Researcher: One aspartate on a helix of the target is met by four residues of a single antibody loop. The target is a DUF1127 domain-containing protein from Rhodobacterales, and the binder is an antibody Fv.

The target sequence: MTTHTASADTLGARFETLTANWRTALERRRVYKQTLNELSALSNRELADLGLHRSQLRGIAWQAAYEG

The starting heavy and light chains: VH: EVQLVESGGGLVQPGGSLRLSCAASGFPFSKYLMNWVRQAPGKGLEWVGEIVENADGVTTHYAESVKGRFTISRDDSKNSLYLQMNSLKTEDTAVYYCAREGHFRLKGVILQTRSQPWGQGTTVTVSS VL: DIVMTQTPLSLSVTPGQPASISCKSSQSLESRYRYNNLNWVLQKPGQSPQRLIYEVSNRASGVPDRFSGSGSGTDFTLKISRVEAEDVGVYYCMQGNNGQTFGQGTKLEIK

This is the structural model for those sequences.
């Protein structure tokens, strides 16, 4: 399921989740932590290029791991 | 700032070989699909090929016009993209650009960037 | 392979007037989740190409709001509401669903 978290007009990010492939709670938690860690390691300029603020990263990681 | 700098262009005879390089900086290189695109003199843009790292390793795809002759590789530890060109033909004469795709790739999500940077290009001339 | 066809191939526009460029793909670009990886790229004289529009209608960083994109499926349009002298160059549509395929280009000139 594709999730549109804020359009390019608001923060410039558009994303697509692949959560249908996560079968267990452990795998979902792993995807959440990995996604959050990788996004958190980006600089503010890199996040701006994705149209994101740091306050949004947990939400995006949650959607990647648990929802669509 | 994001930078892509191509090098390695030059004059070569038909049947020869040449290796182009693209040095990347200012972004997490390993997270992006990278492209080579070329432009023959007075002509439009032509995609050459792409390279991306998937869970199963590195995947490449090529335009039909270059399959079997060109090889794209990358070295993420050096933030570098390469194009090995063999069996060159006069129709390969062009400015060659490296370009970063706009999709930032993570395991559970693909994010679209607002920028899609291109290098300045490096000129390859294939003539007798 | 997906073929991209642009019309017109050349435009001559008086400054301040609108311009419109059409792009048709040989296959629907609507992939999973209604995603259309349709881009517009501008190459100004003597410069490297630069992306103007991504995913049909989103302006890239630094692109003025007089540029707009629309369309879906196989039919896409780039519009410039008021053409300025700095807009001269060649405009390409480009699909990114399966490799990349560029249209032939539309040369925009000031009349």
């Amino acid at each position: 399921m594709t999730t549109h978290t804020a359009s390019a007009d608001t923060l410039g990010a558009r994303f697509e989740t692949l959560t249908a492939n996560w079968r267990t709670a452990l795998e979902r938690r792993r995807v959440y932590k990995q996604t959050l860690n990788e996004l958190s390691a980006l600089s503010n300029r890199e996040l701006a290029d994705l149209g994101l603020h740091r306050s949004q990263l947990r939400g995006i990681a949650w959607q990647a791991a648990y929802e669509g | 700032e994001v930078q892509l700098v191509e090098s390695g262009g030059g004059l070569v005879q038909p049947g020869g070989s040449l290796r182009l390089s693209c040095a990347a900086s200012g972004f997490p290189f390993s997270k992006y699909l990278m492209n080579w695109v070329r432009q023959a003199p007075g002509k439009g843009l032509e995609w050459v090929g792409e390279i991306v790292e998937n869970a199963d390793g590195v995947t490449t795809h090529y335009a039909e016009s270059v399959k079997g002759r060109f090889t794209i590789s990358r070295d993420d530890s050096k933030n570098s993209l390469y194009l090995q060109m063999n069996s060159l033909k006069t129709e390969d004469t062009a400015v060659y650009y490296c370009a970063r795709e706009g999709h930032f790739r993570l395991k559970g999500v693909i994010l679209q960037t607002r920028s899609q940077p291109w290098g300045q290009g490096t000129t390859v001339t294939v003539s007798s | 392979d997906i073929v991209m066809t642009q019309t017109p191939l050349s435009l001559s526009v008086t400054p301040g007037q609108p311009a419109s460029i059409s792009c048709k793909s040989s296959q629907s670009l609507e992939s999973r989740y209604r995603y259309n990886n349709l881009n517009w790229v501008l190459q100004k004289p003597g410069q490297s190409p630069q992306r103007l529009i991504y995913e049909v209608s989103n302006r890239a960083s630094g692109v003025p709001d007089r540029f707009s994109g629309s369309g879906s499926g196989t039919d896409f349009t780039l519009k410039i509401s008021r053409v300025e002298a700095e807009d001269v160059g060649v405009y390409y549509c480009m699909q990114g669903n399966n490799g990349q395929t560029f249209g032939q280009g539309t040369k925009l000139e000031i009349k």

How do they meet?

Modeller: Every structure and every change in binding described here is predicted rather than measured. Numbering runs sequentially along each chain, without an antibody scheme. The aspartate is target D49, contacted by heavy R100, T113, R114 and S115 in CDR-H3. That loop also pairs its backbone with the target from R14 to L18 and lays hydrophobic side chains against target F15, L39, L42 and L50.

Researcher: Taking the start as the parent sequence, what does heavy F104L do in CDR-H3?

Modeller: It is expected to help greatly. Leucine lies against target L42 and L50 just as phenylalanine does, but nearby the backbones of heavy K107 and G108 gain hydrogen bonds to target E38 and T35, respectively. The smaller hydrophobic side chain may let the loop settle closer to that helix. This variant becomes the parent sequence.

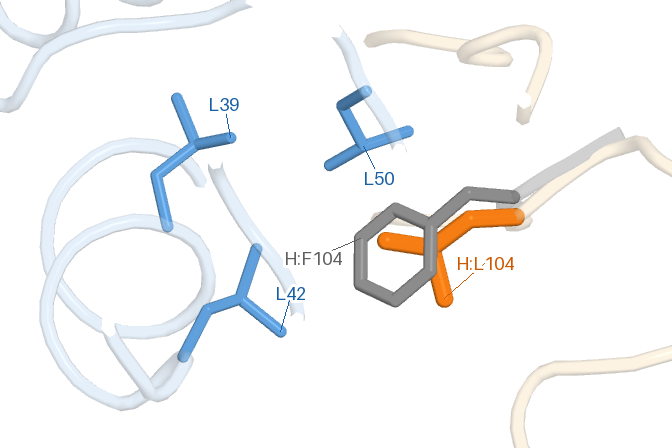
Heavy F104L, with the old side chain in gray, the new one in orange, and target L39, L42 and L50 in blue. Here and below, any dashes link polar atoms that lie close in one sampled model; the text goes by what most predictions agree on, which may be fewer bonds.

Researcher: And heavy T113R, further along the loop?

Modeller: That is expected to hurt badly, so threonine stays. It fits against target D49 and L50, whereas the arginine variant cannot be placed reliably. A positive charge beside an aspartate sounds attractive, but there may be no room for so long a side chain.

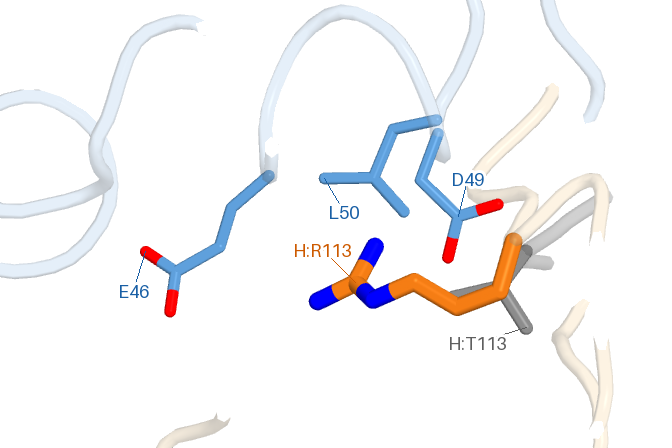
Heavy T113R laid onto the parent's pose, beside target E46, D49 and L50.

Researcher: What about heavy K107M, which removes a charge from CDR-H3?

Modeller: Predicted binding is essentially unchanged, and lysine remains. Both residues rest on target V31 and Q34 and hydrogen-bond to target E38 through the backbone. This suggests the position works through its main chain and hydrocarbon stem, with little need for the charge.

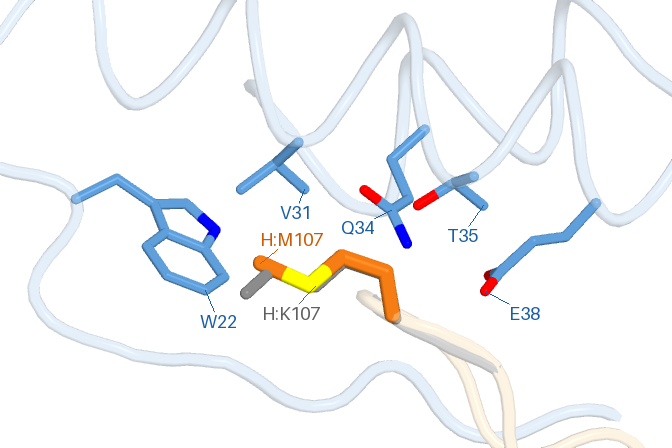
Heavy K107M among target W22, V31, Q34, T35 and E38.

Researcher: How do heavy G108W and T113H fare together?

Modeller: The pair is expected to hurt severely and is not kept. In the parent sequence, heavy G108 makes backbone hydrogen bonds to target L18 and T35, while heavy T113 touches target D49 and L50. The variant has no dependable bound structure. The arginine result casts suspicion on position 113, but neither mutation is isolated here.

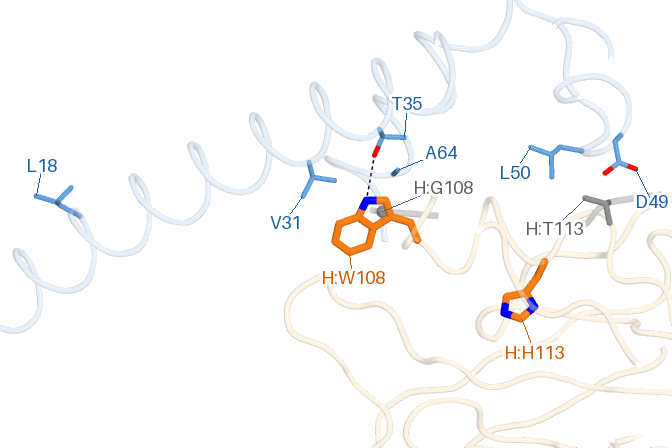
Heavy G108W and T113H with target L18, V31, T35, D49, L50 and A64.

Researcher: Suppose heavy S115F is combined with light E55D, in CDR-L2.

Modeller: That is expected to hurt, and the parent sequence stands. Heavy S115 hydrogen-bonds to target D49 through both backbone and hydroxyl, and phenylalanine keeps only the backbone bond. The shorter light D55 retains the salt bridge to target R14 but loses its packing there. Either loss could contribute.

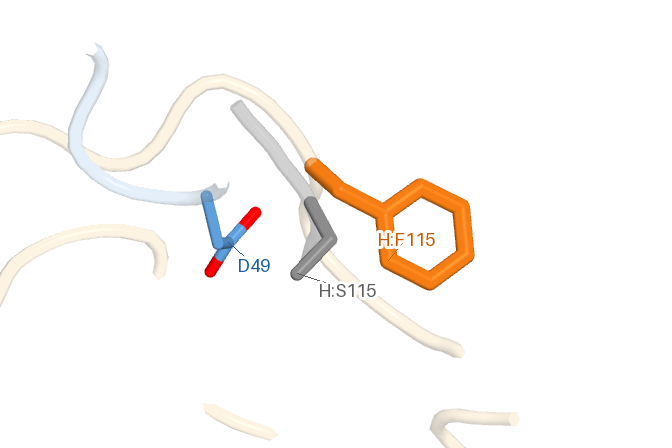
Heavy S115F next to target D49.

Researcher: What happens with heavy R100Y and L111Q, both in CDR-H3?

Modeller: They are expected to hurt a great deal, so both are dropped. Heavy R100 forms a salt bridge with target D49, and heavy L111 nestles against target F15 and L50. The variant's contacts are too uncertain to read. Tyrosine gives up the charge and glutamine brings a polar amide to a greasy patch, so both are plausible causes.

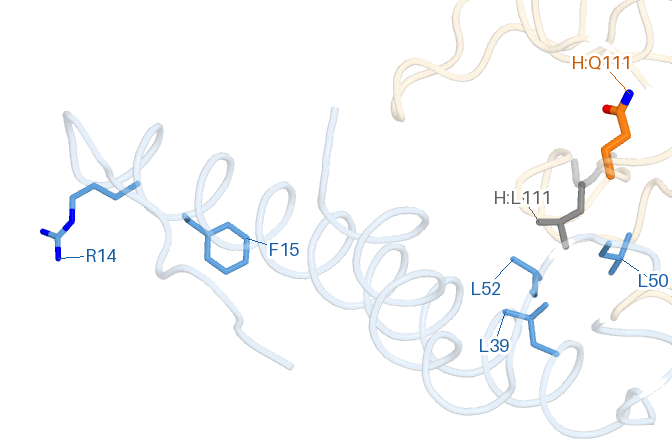
Heavy L111Q with target R14, F15, L39, L50 and L52.

Researcher: And heavy V109Q alone?

Modeller: It is expected to hurt sharply, and valine stays. In the parent sequence valine touches target T17, between two residues that pair with the target backbone. With glutamine, no trustworthy pose emerges. A compact, beta-branched side chain favors an extended backbone, which may support that pairing.

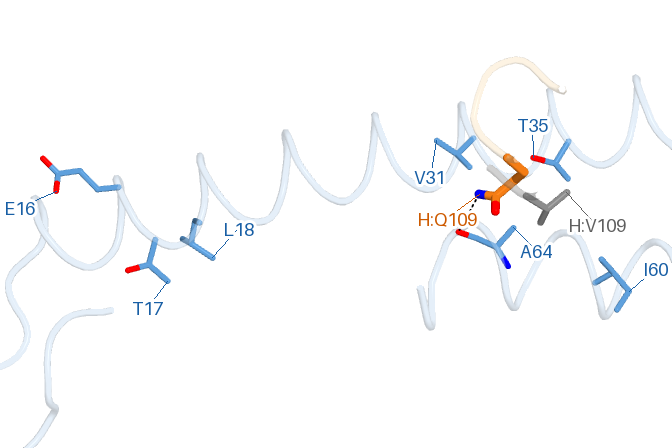
Heavy V109Q amid target residues including E16, T17, L18 and A64.

Researcher: Over in CDR-H1, what does heavy F27R do?

Modeller: This mutation is expected to hurt and is left out. Phenylalanine only grazes target E46, while arginine forms a salt bridge with it, so the contacts do not explain the result. Perhaps the aromatic ring supports the shape of its own loop.

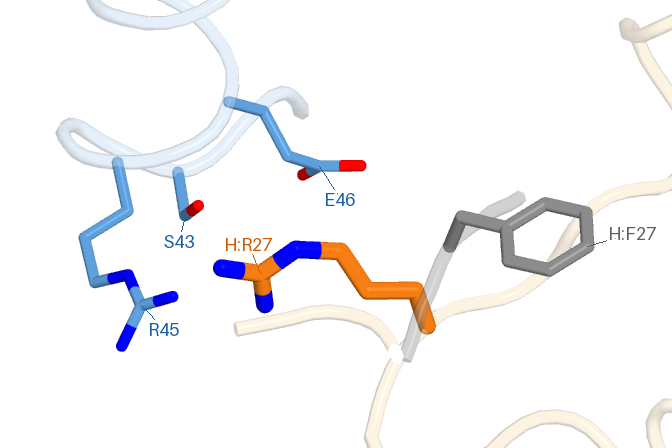
Heavy F27R near target S43, R45 and E46.

Researcher: How does heavy T113E compare with the parent sequence?

Modeller: Glutamate is expected to hurt greatly, so threonine is retained. Its fit against target D49 and L50 gives way to an unresolved binding arrangement. Repulsion from D49 is possible, but since arginine also fares poorly, size or shape is the simpler shared explanation.

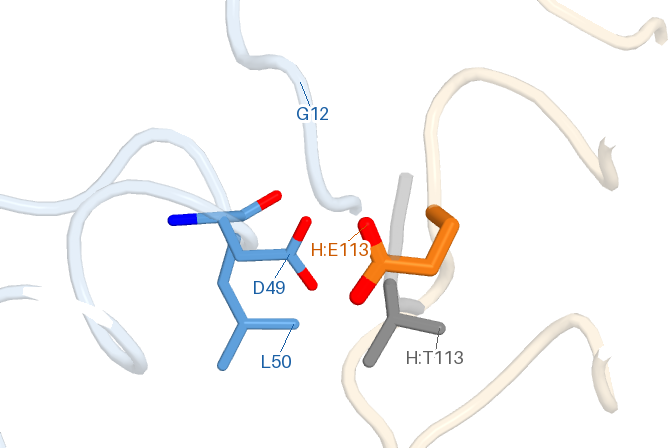
Heavy T113E with target G12, D49 and L50.

Researcher: What of heavy L106F in CDR-H3 with light Y33T in CDR-L1?

Modeller: Together they are expected to hurt badly, and neither carries forward. Heavy L106 sits against target E38 and L39, and light Y33 against target T3. The variant cannot be positioned with confidence. A rigid ring might crowd the helix, or threonine might fall short of the target's N-terminal segment, but the two effects cannot be separated.

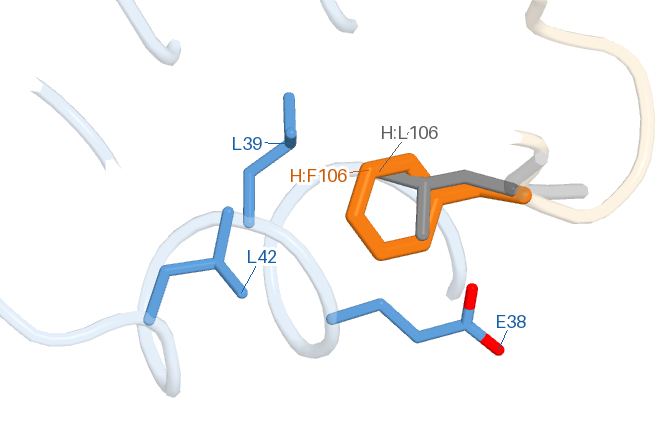
Heavy L106F beside target E38, L39 and L42.

Researcher: And heavy G108N with light E55D?

Modeller: This pair is expected to help, and both enter the parent sequence. Asparagine preserves glycine's backbone bond to target L18, while its side chain touches target V31 and hydrogen-bonds to Q34 and T35. Light D55 keeps glutamate's packing and salt bridge with target R14. Contacts also shift elsewhere: heavy K107 trades packing on target V31 for E38, and heavy T113 leaves target L50. The added helix contacts make asparagine the likelier contributor, though no variant isolates it.

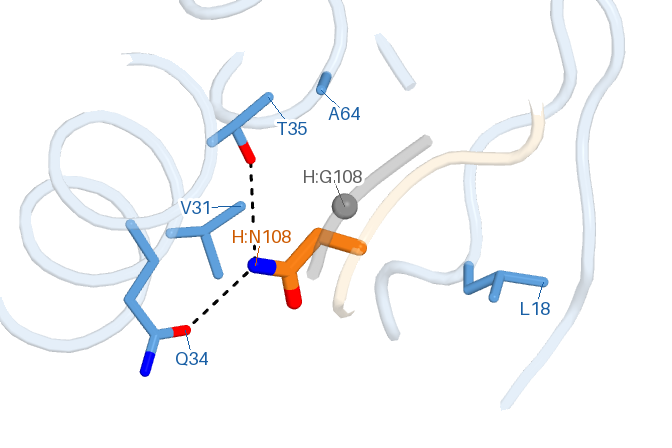
Heavy G108N with target L18, V31, Q34, T35 and A64.

Researcher: What does the small trim of heavy I110V do?

Modeller: It is expected to make little difference, so isoleucine stays. Valine maintains both the backbone bond to target E16 and the side-chain contact with target L18. Heavy V109 loses touch with target T17, and light Y33 with target A6, at no evident cost. Either branched hydrophobic residue seems adequate.

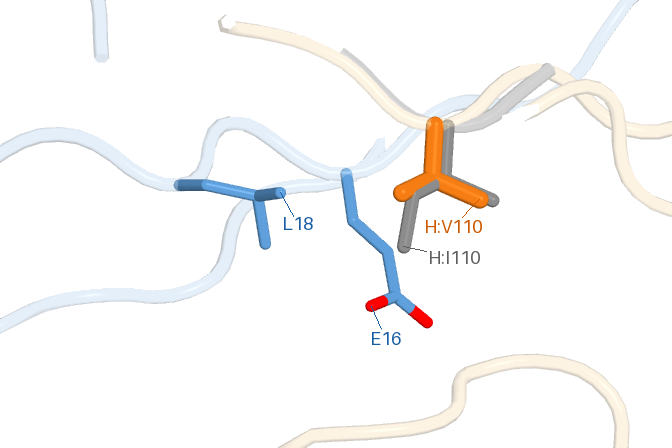
Heavy I110V alongside target E16 and L18.

Researcher: What if the new asparagine is replaced, as heavy N108Y?

Modeller: Tyrosine is expected to help, and it joins the parent sequence. The backbone bond to target L18 persists. The hydrogen bonds to target Q34 and T35 go, but the ring lies against target W22, V31 and Q34. Covering that largely nonpolar surface apparently outweighs the lost polar bonds. It also means bulk at 108 is not enough to explain the earlier tryptophan and histidine variant.

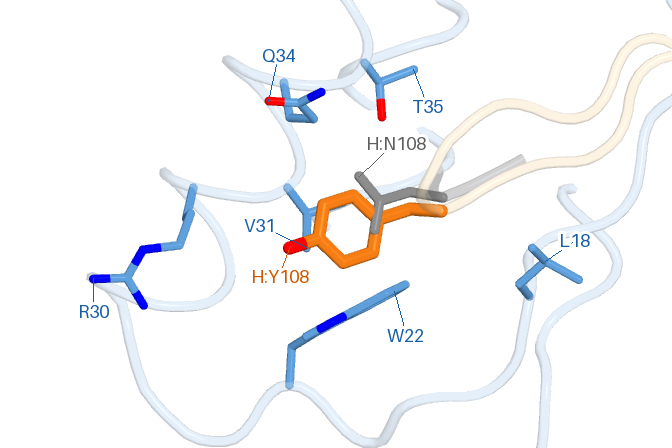
Heavy N108Y among target L18, W22, R30, V31, Q34 and T35.

Researcher: On the light chain, how does Y33N fare?

Modeller: The prediction is about neutral, and tyrosine is kept. Its ring rests on target T5 and E16, whereas asparagine merely brushes T5 and A6. Light Y35 also loses its contact with target R14. This light-chain packing therefore seems to contribute little.

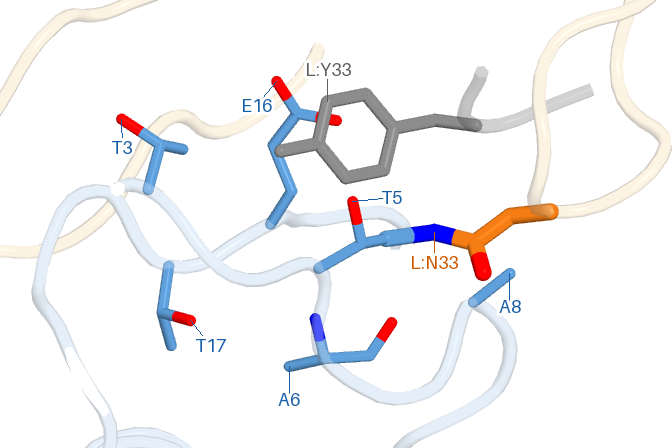
Light Y33N near target residues including T3, T5, A6 and E16.

Researcher: Back in CDR-H3, what about heavy V109Y?

Modeller: That is expected to hurt severely and is set aside. Valine now lies against target F15, and the tyrosine variant yields no reliable complex. Glutamine and tyrosine are both longer and more polar than valine, and both lack its beta branch, so the position probably needs something compact and hydrophobic.

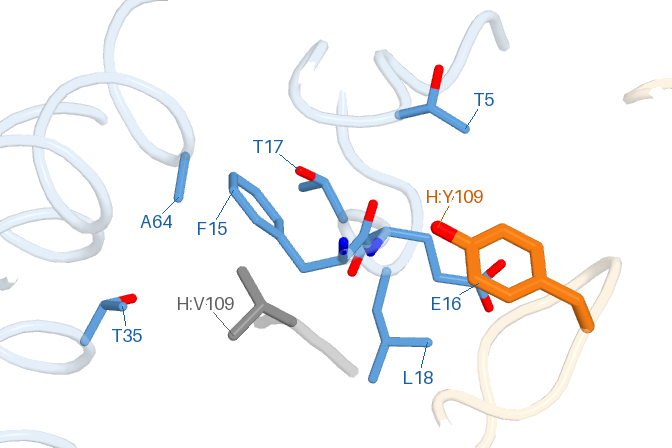
Heavy V109Y laid onto the parent's pose, with target residues including F15, T17, T35 and A64.

Researcher: And heavy P28R, in CDR-H1?

Modeller: It is expected neither to help nor to hurt appreciably, so proline remains. Proline touches target E46. Arginine keeps that contact and adds a salt bridge to E46, packing on target L42 and a hydrogen bond to the backbone of target A41. The cost of ordering and desolvating a flexible, charged side chain may cancel those gains.

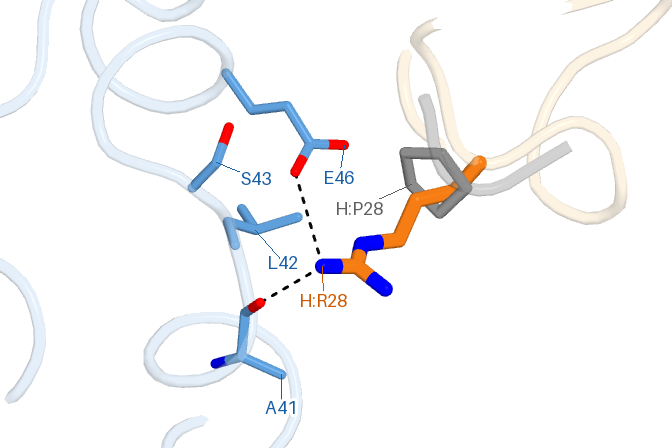
Heavy P28R with target A41, L42, S43 and E46.

Researcher: What does heavy S115G do?

Modeller: Glycine is expected to hurt greatly, and serine stays. Serine's hydrogen bonds to target D49 dwindle to a glancing contact, and the pose shifts. Heavy R114 loses a backbone bond to D49, heavy K31 its salt bridge to target E38, and light Y33 its contact with target T5. Both replacements at 115 remove the hydroxyl, and glycine may also loosen the loop.

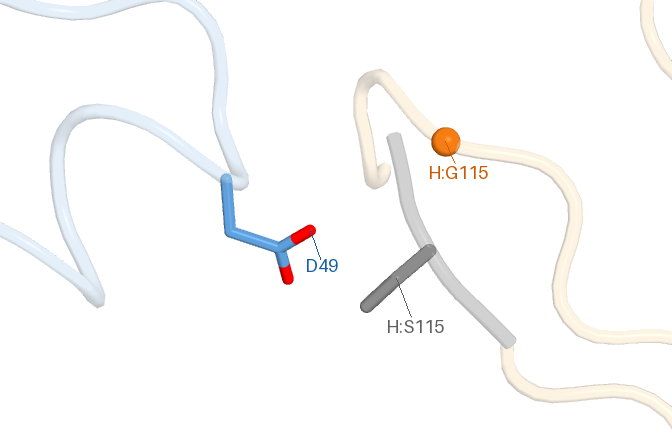
Heavy S115G beside target D49.

Researcher: Which design comes out best overall?

Modeller: The one with heavy F104L, heavy G108Y and light E55D relative to the start. It is predicted to bind far better than the starting design, and its interface is modelled with confidence.

Its sequence: VH: EVQLVESGGGLVQPGGSLRLSCAASGFPFSKYLMNWVRQAPGKGLEWVGEIVENADGVTTHYAESVKGRFTISRDDSKNSLYLQMNSLKTEDTAVYYCAREGHLRLKYVILQTRSQPWGQGTTVTVSS VL: DIVMTQTPLSLSVTPGQPASISCKSSQSLESRYRYNNLNWVLQKPGQSPQRLIYDVSNRASGVPDRFSGSGSGTDFTLKISRVEAEDVGVYYCMQGNNGQTFGQGTKLEIK

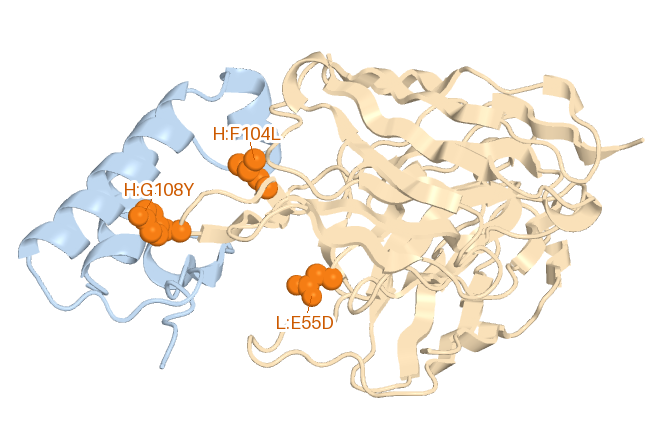
The whole final complex, with the target in pale blue, the binder in pale orange, and side chains that differ from the start as orange spheres.

Researcher: So what does this target want from a binder?

Modeller: The predictions favor a CDR-H3 that pairs its backbone with target E16 and L18 and fits the neighboring hydrophobic surfaces closely. On the heavy chain, that means leucine over phenylalanine at 104, tyrosine at 108 against target W22 and V31, compact valine at 109, and isoleucine or valine at 110. Around target D49, they favor a small threonine at heavy 113 and a hydrogen-bonding serine at heavy 115. The charge of heavy R100 and the leucines at heavy 106 and 111 look worth preserving, though that evidence comes from paired mutations.

There is more latitude at heavy 28, heavy 107 and light 33, and either acidic residue at light 55 can reach target R14. The predictions argue against long or bulky side chains at heavy 109 and 113, removing the hydroxyl at heavy 115, and trading the ring of heavy F27 for a salt bridge to target E46.